# Substitutions in a nanobody directed at a bacterial FeoA-like protein

The starting design was a 115-residue nanobody (VHH) modeled against a bacterial ferrous iron transporter FeoA-like domain-containing protein. It sat with CDR1 and CDR3 against a target helix and the neighboring loop and strands.

Target sequence: MLFWPVCVGSSHFRIFNKKEFMIPFATQKLMSLWNLKEKEIAIICGLSENIPDRYRRRLRELGFHVDEKVLCVKRTFAGGPRLYRIGNCVYSLERDIADAIEVRKEIL

Starting design: EVQLVESGGGLVQTGDSLRLSCAASGSSIRFQIMAWFRQAPGKQRELVARVTADGSAKYADFAKVRFTISRDTAKQTVYLQMSSLRPEDTAVYYCAVKKFSTTYWGQGTQVTVSS

Structure prediction before any mutation:
């Protein structure tokens, strides 16, 4: 029997601020890390199911865990590797790898 | 956001061969599952073949012998080589990619096989 993985609905997080600010339905925008704009911050949601194990293990060693913050430090114009910060470390990721990392971003 | 454009469809005769192409843009397909689906008039869309990042391919029973899925990551393209075509293969053929929990579809290419 041939199976196509069915899309599981994306999680949406509603962040409620105690300071009585009205937060207009703050939804999570899901995207690949590659599409994160320079100087933007996002939260790691996970890694593609199809990334080879060696890349998956390496990314986890570098700190690309679910719920970690990631900052896009620098984007090149030629589509070459982009720089991302996790904690105190900056890493250079090729497009193929950054496209395999899912992140979420708050919609203002 | 990934965009998929199918090409290579057309009118052919029973027994002919045809190669469909699917060009991907807006995202790398290297580490993604790519697939071909088809939909005949009045029928549900059905999976024809899929290929995973490691090059492993799986086929529907009707496609096992006659169709081959492949990819060229450098060209961001996935192919469906169809041979020994039959009137029953008449359908719109769609390329698909699963990226995380979302499936992206192309607009489809018509394949018509005459007797």
């Amino acid at each position: 029997m041939l199976f196509w993985p069915v899309c599981v609905g994306s999680s949406h997080f509603r962040i409620f601020n105690k300071k009585e600010f009205m937060i207009p339905f703050a939804t999570q925008k899901l995207m690949s890390l590659w599409n994160l704009k320079e100087k933007e911050i996002a939260i790691i949601c996970g890694l593609s199911e199809n990334i080879p194990d060696r890349y998956r293990r390496r990314l986890r060693e570098l700190g690309f865990h679910v719920d970690e913050k990631v900052l896009c430090v620098k984007r090149t114009f030629a589509g070459g590797p982009r720089l991302y910060r996790i904690g105190n470390c900056v890493y250079s990721l090729e497009r193929d790898i950054a496209d395999a990392i899912e992140v979420r971003k708050e919609i203002l | 956001e990934v965009q998929l454009v199918e090409s290579g469809g057309g009118l052919v005769q029973t027994g002919d061969s045809l190669r469909l192409s699917c060009a991907a843009s807006g995202s790398s397909i290297r580490f993604q599952i790519m697939a071909w689906f088809r939909q005949a008039p009045g029928k549900q869309r059905e999976l024809v073949a899929r290929v995973t990042a490691d090059g492993s391919a799986k086929y529907a029973d009707f496609a096992k012998v006659r169709f081959t899925i492949s990819r060229d990551t450098a060209k961001q393209t996935v192919y469906l080589q169809m041979s020994s075509l039959r009137p029953e293969d008449t359908a719109v053929y769609y390329c698909a990619v699963k990226k995380f929990s979302t499936t992206y579809w192309g607009q489809g290419t018509q394949v018509t096989v005459s007797s």

In the binder's CDR1, Ser28 and Arg30 met the acidic helix residues of the target, while Phe31 lay between that helix and the loop. In CDR3, Lys99 formed a salt bridge to the helix and Phe100 reached the strands. Binder Ile33 and Ala53 rested on target Asn50.

All structures were computed, so every binding effect should be read as a prediction, not a measurement. Residues are numbered sequentially along each chain, without an antibody scheme. Each variant was made from the best design so far, called the parent.

## 1. p.Arg30Lys and p.Ser101Ile

The first variant replaced binder Arg30, which formed a salt bridge with target Asp96, and Ser101, which had no steady contact. Given lysine and isoleucine at these positions, it was expected to fall far short of the parent in binding. No reliable pose emerged, and the loss could not be assigned to either substitution.

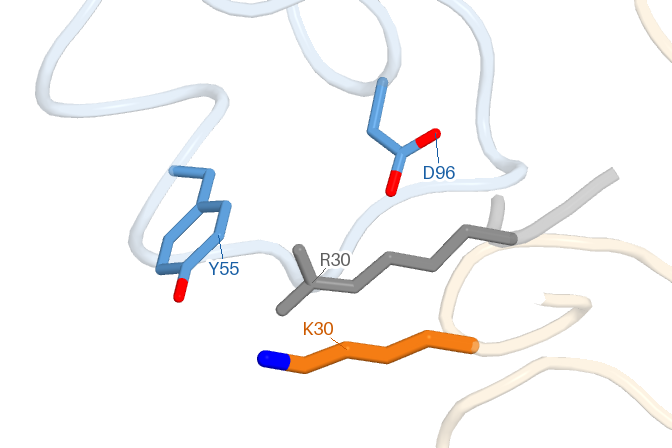
Binder p.Arg30Lys with target Tyr55 and Asp96, showing the old side chain in gray, the new one in orange and target residues in blue. Only one of the repeated predictions is pictured each time, with dashes for its possible hydrogen bonds; some don't hold up in repeat predictions, and the text doesn't count them.

## 2. p.Lys99Asn

Asparagine replaced binder Lys99, the salt-bridge partner of target Asp99. In the model, this rendered the binder far less sticky toward the target. Its placement became uncertain, probably because a short, neutral amide could not reproduce the charge pair.

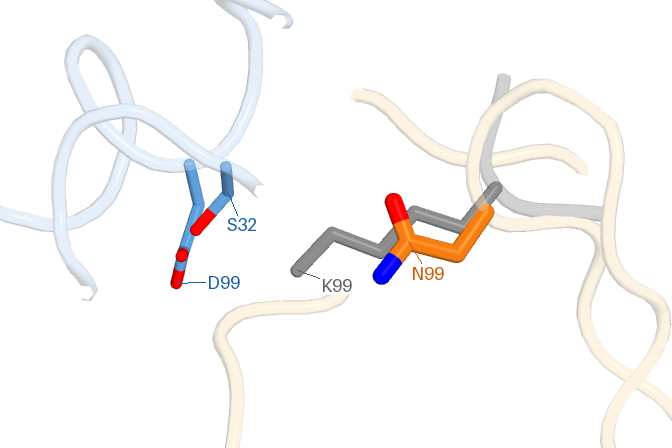
Binder p.Lys99Asn with target Ser32 and Asp99.

## 3. p.Lys58His

Binder Lys58, a CDR2 residue without persistent target contact, became histidine. Benchmarked against the parent, the variant ranked about equally for predicted binding and was not retained. Histidine also found no steady partner, suggesting that this position contributed little.

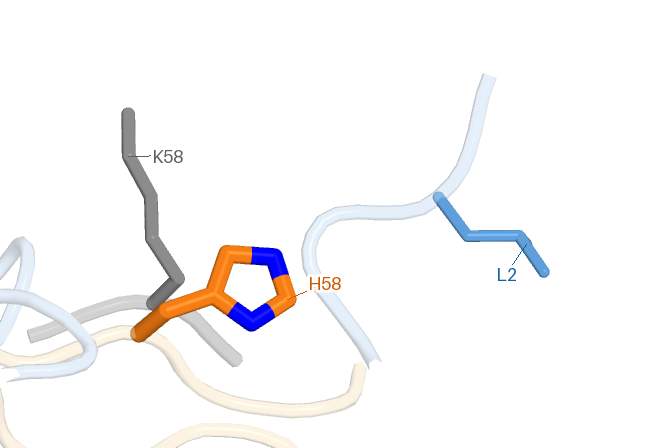
Binder p.Lys58His with target Leu2.

## 4. p.Ser101Leu

Binder Ser101 in CDR3 had no stable partner on the target. Given p.Ser101Leu, the variant was expected to bind much more weakly than the parent. The complex could not be modeled with confidence. Serine's contacts did not explain this, although a branched hydrocarbon may have been poorly accommodated here.

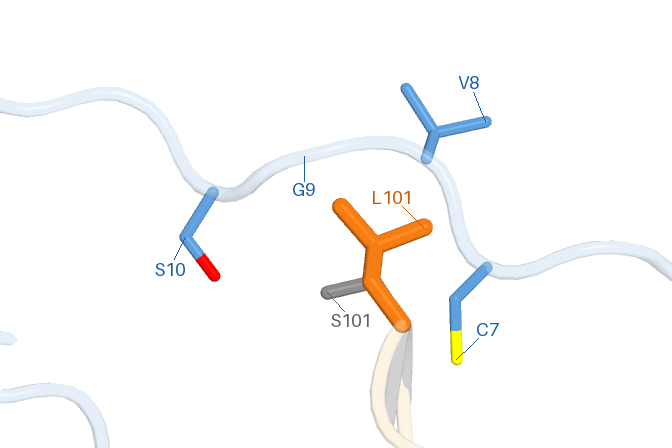
Binder p.Ser101Leu, laid onto the parent's pose, with target Cys7, Val8, Gly9 and Ser10.

## 5. p.Phe31Gly

Binder Phe31 packed against target Ile51, Pro52, Tyr55, Asp96, Ile97 and Ala100, and made a backbone hydrogen bond to Ser48. Substituting glycine left the modeled binder much less sticky. No dependable pose remained. Removing the ring presumably vacated a largely hydrophobic patch, and glycine may also have loosened CDR1.

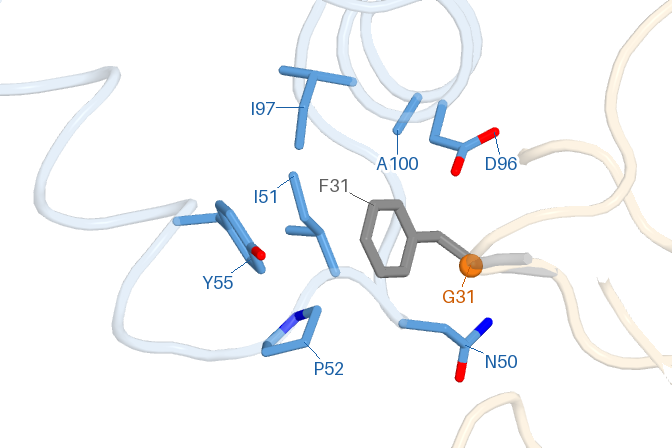
Binder p.Phe31Gly, laid onto the parent's pose, with target Ile51, Pro52, Tyr55 and Ile97.

## 6. p.Phe100Lys

Lysine replaced binder Phe100, which lay against target Ser32, Ser48, Ala100, Ile101 and Glu102. Compared with the parent, the variant ranked far lower for predicted binding. Its interface was unresolved. Despite the nearby target glutamate, a flexible, charged chain was apparently no substitute for the flat ring.

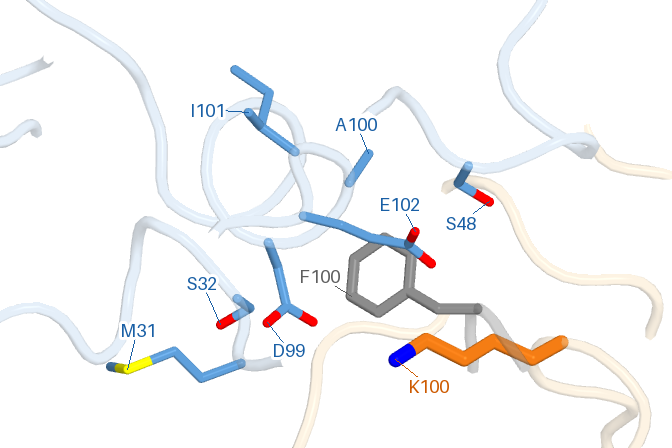
Binder p.Phe100Lys with target Ser32, Ser48, Ala100, Ile101 and Glu102.

## 7. p.Phe100Thr

The same binder ring, resting on the target's strands, was next exchanged for threonine. Given this substitution, binding was expected to fall far below the parent's. Again the pose was uncertain. Since a neutral residue also fared badly, lost packing seemed a likelier common cause than added charge.

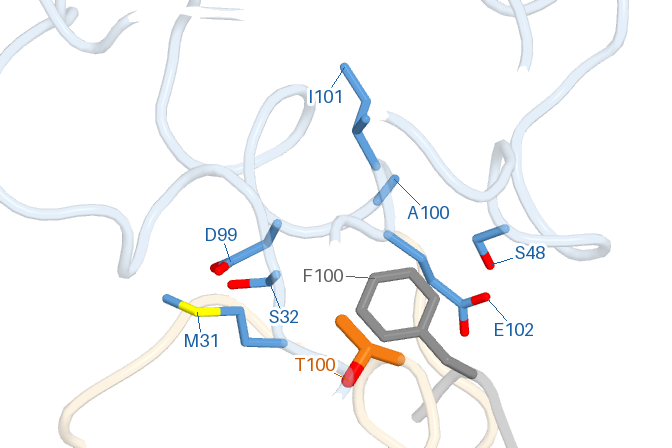
Binder p.Phe100Thr with target Ser32, Ser48, Ala100, Ile101 and Glu102.

## 8. p.Phe31Ile

Isoleucine replaced binder Phe31 between the target's Ile51 loop and Ile97 helix. The substitution was predicted to render the binder far less sticky. No convincing complex was obtained. Hydrophobicity alone appeared insufficient, perhaps because isoleucine lacked the ring's reach and flat shape.

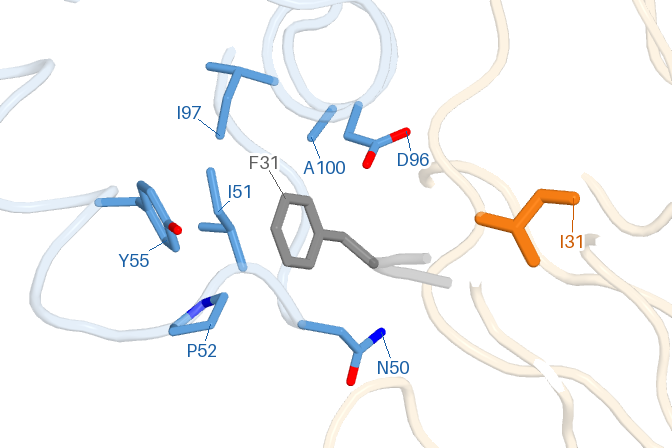
Binder p.Phe31Ile, laid onto the parent's pose, with target Ile51, Pro52, Tyr55 and Ile97.

## 9. p.Ile33Gln and p.Ser101Arg

Binder Ile33, which rested on target Asn50, became glutamine, and the unengaged Ser101 became arginine. Benchmarked against the parent, the variant ranked about equally for computed binding and was not kept.

Gln33 packed against target Trp4, and Arg101 formed a salt bridge with target Glu102. These contacts may have added little or been offset by the loss at Asn50. The tolerance of arginine in this pair suggested that size alone did not explain the leucine result at position 101.

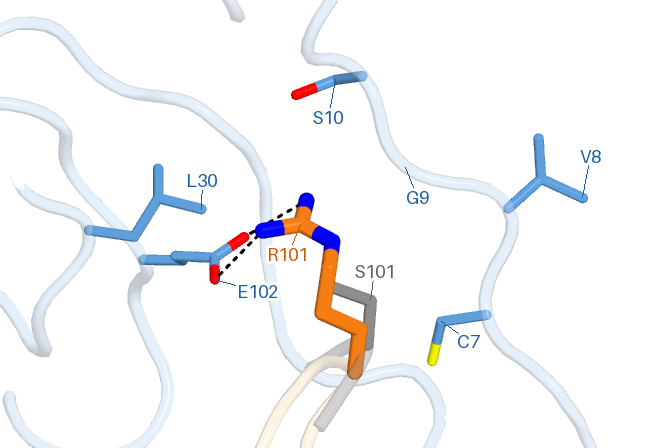
Binder p.Ser101Arg with target Cys7 to Ser10, Leu30 and Glu102.

## 10. p.Lys99Ser

Serine replaced binder Lys99, which paired with target Asp99. In the model, this made the binder less sticky than the parent. It could not be placed reliably. The decline was smaller than with asparagine, but both results pointed to a need for a long, positively charged side chain.

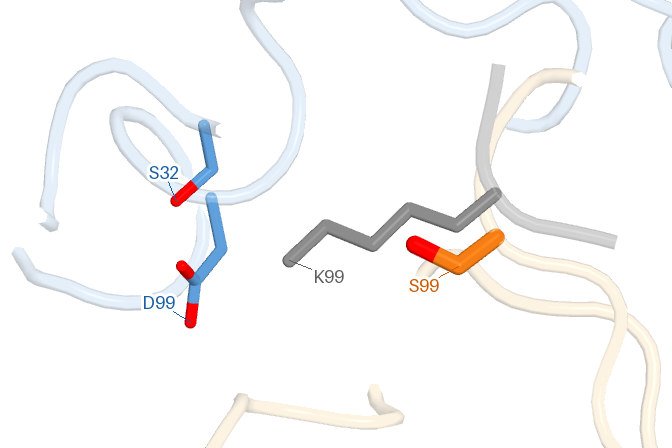
Binder p.Lys99Ser with target Ser32 and Asp99.

## 11. p.Phe31Tyr and p.Phe100Met

Binder Phe31 occupied the patch around target Ile51 and Ile97, while Phe100 lay against the strands. Given tyrosine and methionine in their respective places, the variant was expected to fall short of the parent in binding. Its contacts could not be established. The loss was milder than with earlier replacements at either site, possibly because both residues remained bulky, but their effects were not separable.

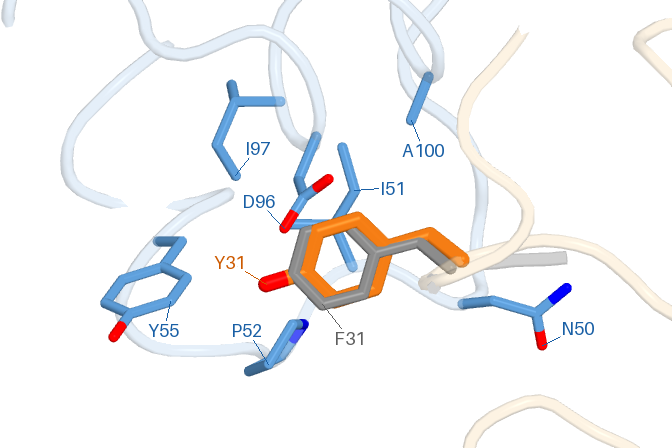
Binder p.Phe31Tyr with target Ile51, Pro52, Tyr55 and Ile97.

## 12. p.Ser27Thr

Binder Ser27 in CDR1, which only grazed target Arg95 and Asp99, became threonine. Set against the parent, the variant ranked higher for predicted binding and became the new parent.

Thr27 brushed the same two residues, and the backbone hydrogen bond between binder Phe31 and target Ser48 was lost. The contacts therefore did not explain the gain. Threonine's branched side chain may have restricted the loop's conformation.

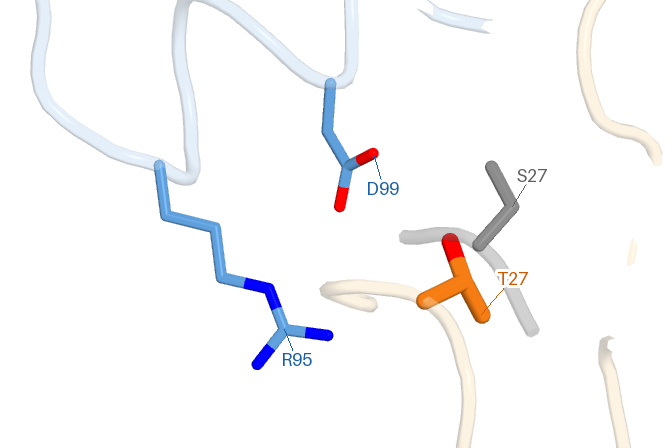
Binder p.Ser27Thr with target Arg95 and Asp99.

## 13. p.Gln32Phe

In the parent carrying Thr27, binder Gln32 made only glancing contact with target Asn50 and Asp99. Substituting phenylalanine rendered the modeled binder stickier toward the target, and the change was carried forward.

Phe32 packed against target Ser48 and Asp99. Binder Phe31 regained its backbone hydrogen bond to Ser48, and binder Ser28 exchanged a hydrogen bond to target Asp96 for one to Asp99. The ring probably filled space that glutamine had used poorly, helping CDR1 settle.

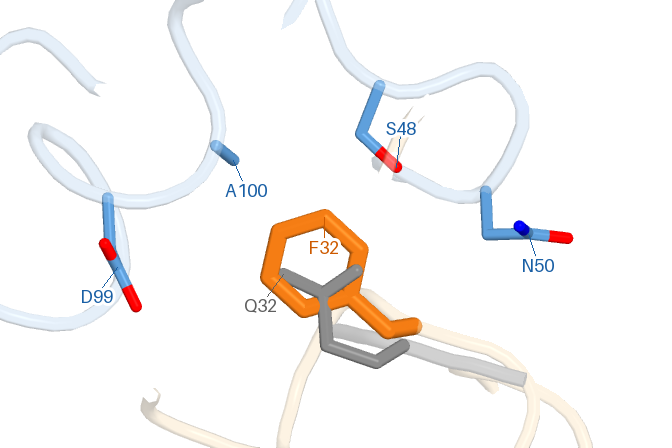
Binder p.Gln32Phe with target Ser48, Asn50, Asp99 and Ala100.

## 14. p.Ser28Thr and p.Ile33Gly

Binder Ser28 lay against target Asp96 and Asp99, with two hydrogen bonds to the latter, while Ile33 rested on target Asn50. Given threonine at 28 and glycine at 33, the variant was expected to surpass the parent in binding. Both substitutions were retained alongside Thr27 and Phe32.

Thr28 kept serine's contacts and added packing against target Arg95, whereas Gly33 scarcely reached Asn50. The extra methyl group may have improved the fit, or glycine may have relaxed the loop, but neither substitution was tested alone.

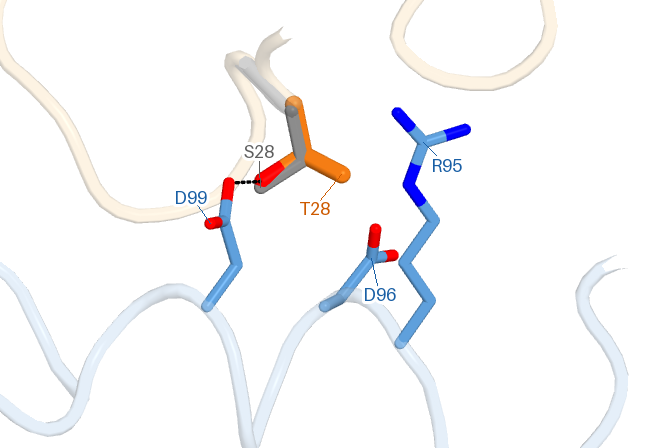
Binder p.Ser28Thr with target Arg95, Asp96 and Asp99.

## 15. p.Arg30His and p.Phe32Met

By this stage, binder Arg30 formed salt bridges with target Glu94 and Asp96 and a hydrogen bond with Tyr55, although it lay near the like-charged Arg54. Binder Phe32 covered target Ser48, Asp99 and Ala100. Benchmarked against the parent, the variant with His30 and Met32 ranked lower for predicted binding and was set aside.

His30 packed against and hydrogen-bonded to target Asp96 but made neither salt bridge, and Met32 packed only against Asp99. Binder Thr28 lost its packing against Asp99, while binder Lys98 gained a salt bridge to target Glu49. The combined CDR1 losses probably outweighed that gain.

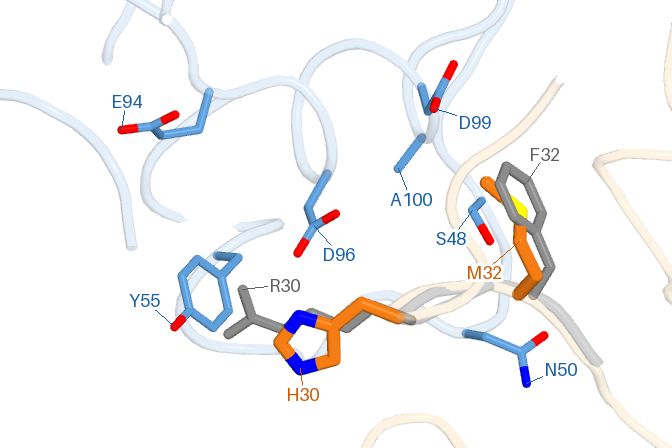
Binder p.Arg30His and p.Phe32Met with target Ser48, Tyr55, Glu94, Asp96, Asp99 and Ala100.

## 16. p.Phe31Ile and p.Gly33Asp

Isoleucine replaced binder Phe31 on the hydrophobic patch, and aspartate replaced Gly33, which skimmed target Asn50. Together they were predicted to render the binder far less sticky, and the parent was kept. No trustworthy pose emerged. The earlier result for p.Phe31Ile alone suggested that losing the ring could suffice, leaving the effect of Asp33 unknown.

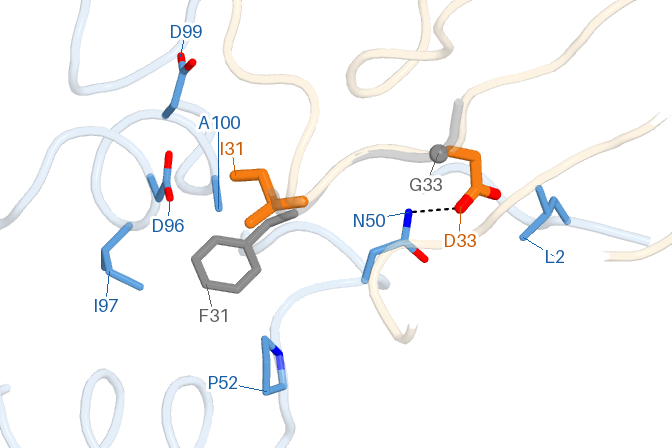
Binder p.Phe31Ile and p.Gly33Asp with target Asn50, Pro52, Asp96, Ile97 and Ala100.

## The final design and the target's preferences

The best design was variant 14, carrying p.Ser27Thr, p.Ser28Thr, p.Gln32Phe and p.Ile33Gly. It ranked far above the starting design for predicted binding, and its interface was modeled with confidence.

Final design: EVQLVESGGGLVQTGDSLRLSCAASGTTIRFFGMAWFRQAPGKQRELVARVTADGSAKYADFAKVRFTISRDTAKQTVYLQMSSLRPEDTAVYYCAVKKFSTTYWGQGTQVTVSS

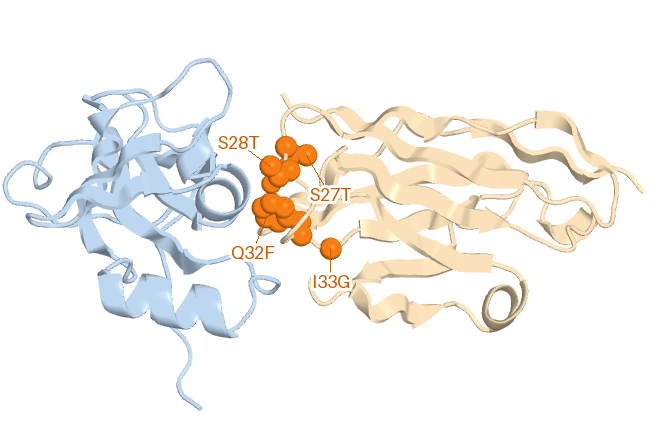
The final complex, with the target in pale blue, the binder in pale orange and side chains that differ from the start as orange spheres.

The predictions favored three phenylalanines in the binder: Phe31 on the patch formed by target Ile51, Pro52, Tyr55 and Ile97, Phe32 over target Ser48, Asp99 and Ala100, and Phe100 against the strands. Around these rings they favored long, basic side chains, with binder Lys99 pairing with target Asp99 and binder Arg30 with target Glu94 and Asp96, although Arg30 was never varied alone. Small, branched hydroxyl residues suited binder positions 27 and 28, where both threonines hydrogen-bonded to target Asp99 in the final model. Position 33 did not appear to need a large side chain.

The predictions argued against replacing the rings at binder positions 31 and 100, putting a short, neutral residue at 99, or placing a branched hydrocarbon at 101. Overall, they favored close aromatic packing flanked by positive charges and hydrogen bonds directed at the target's acidic helix.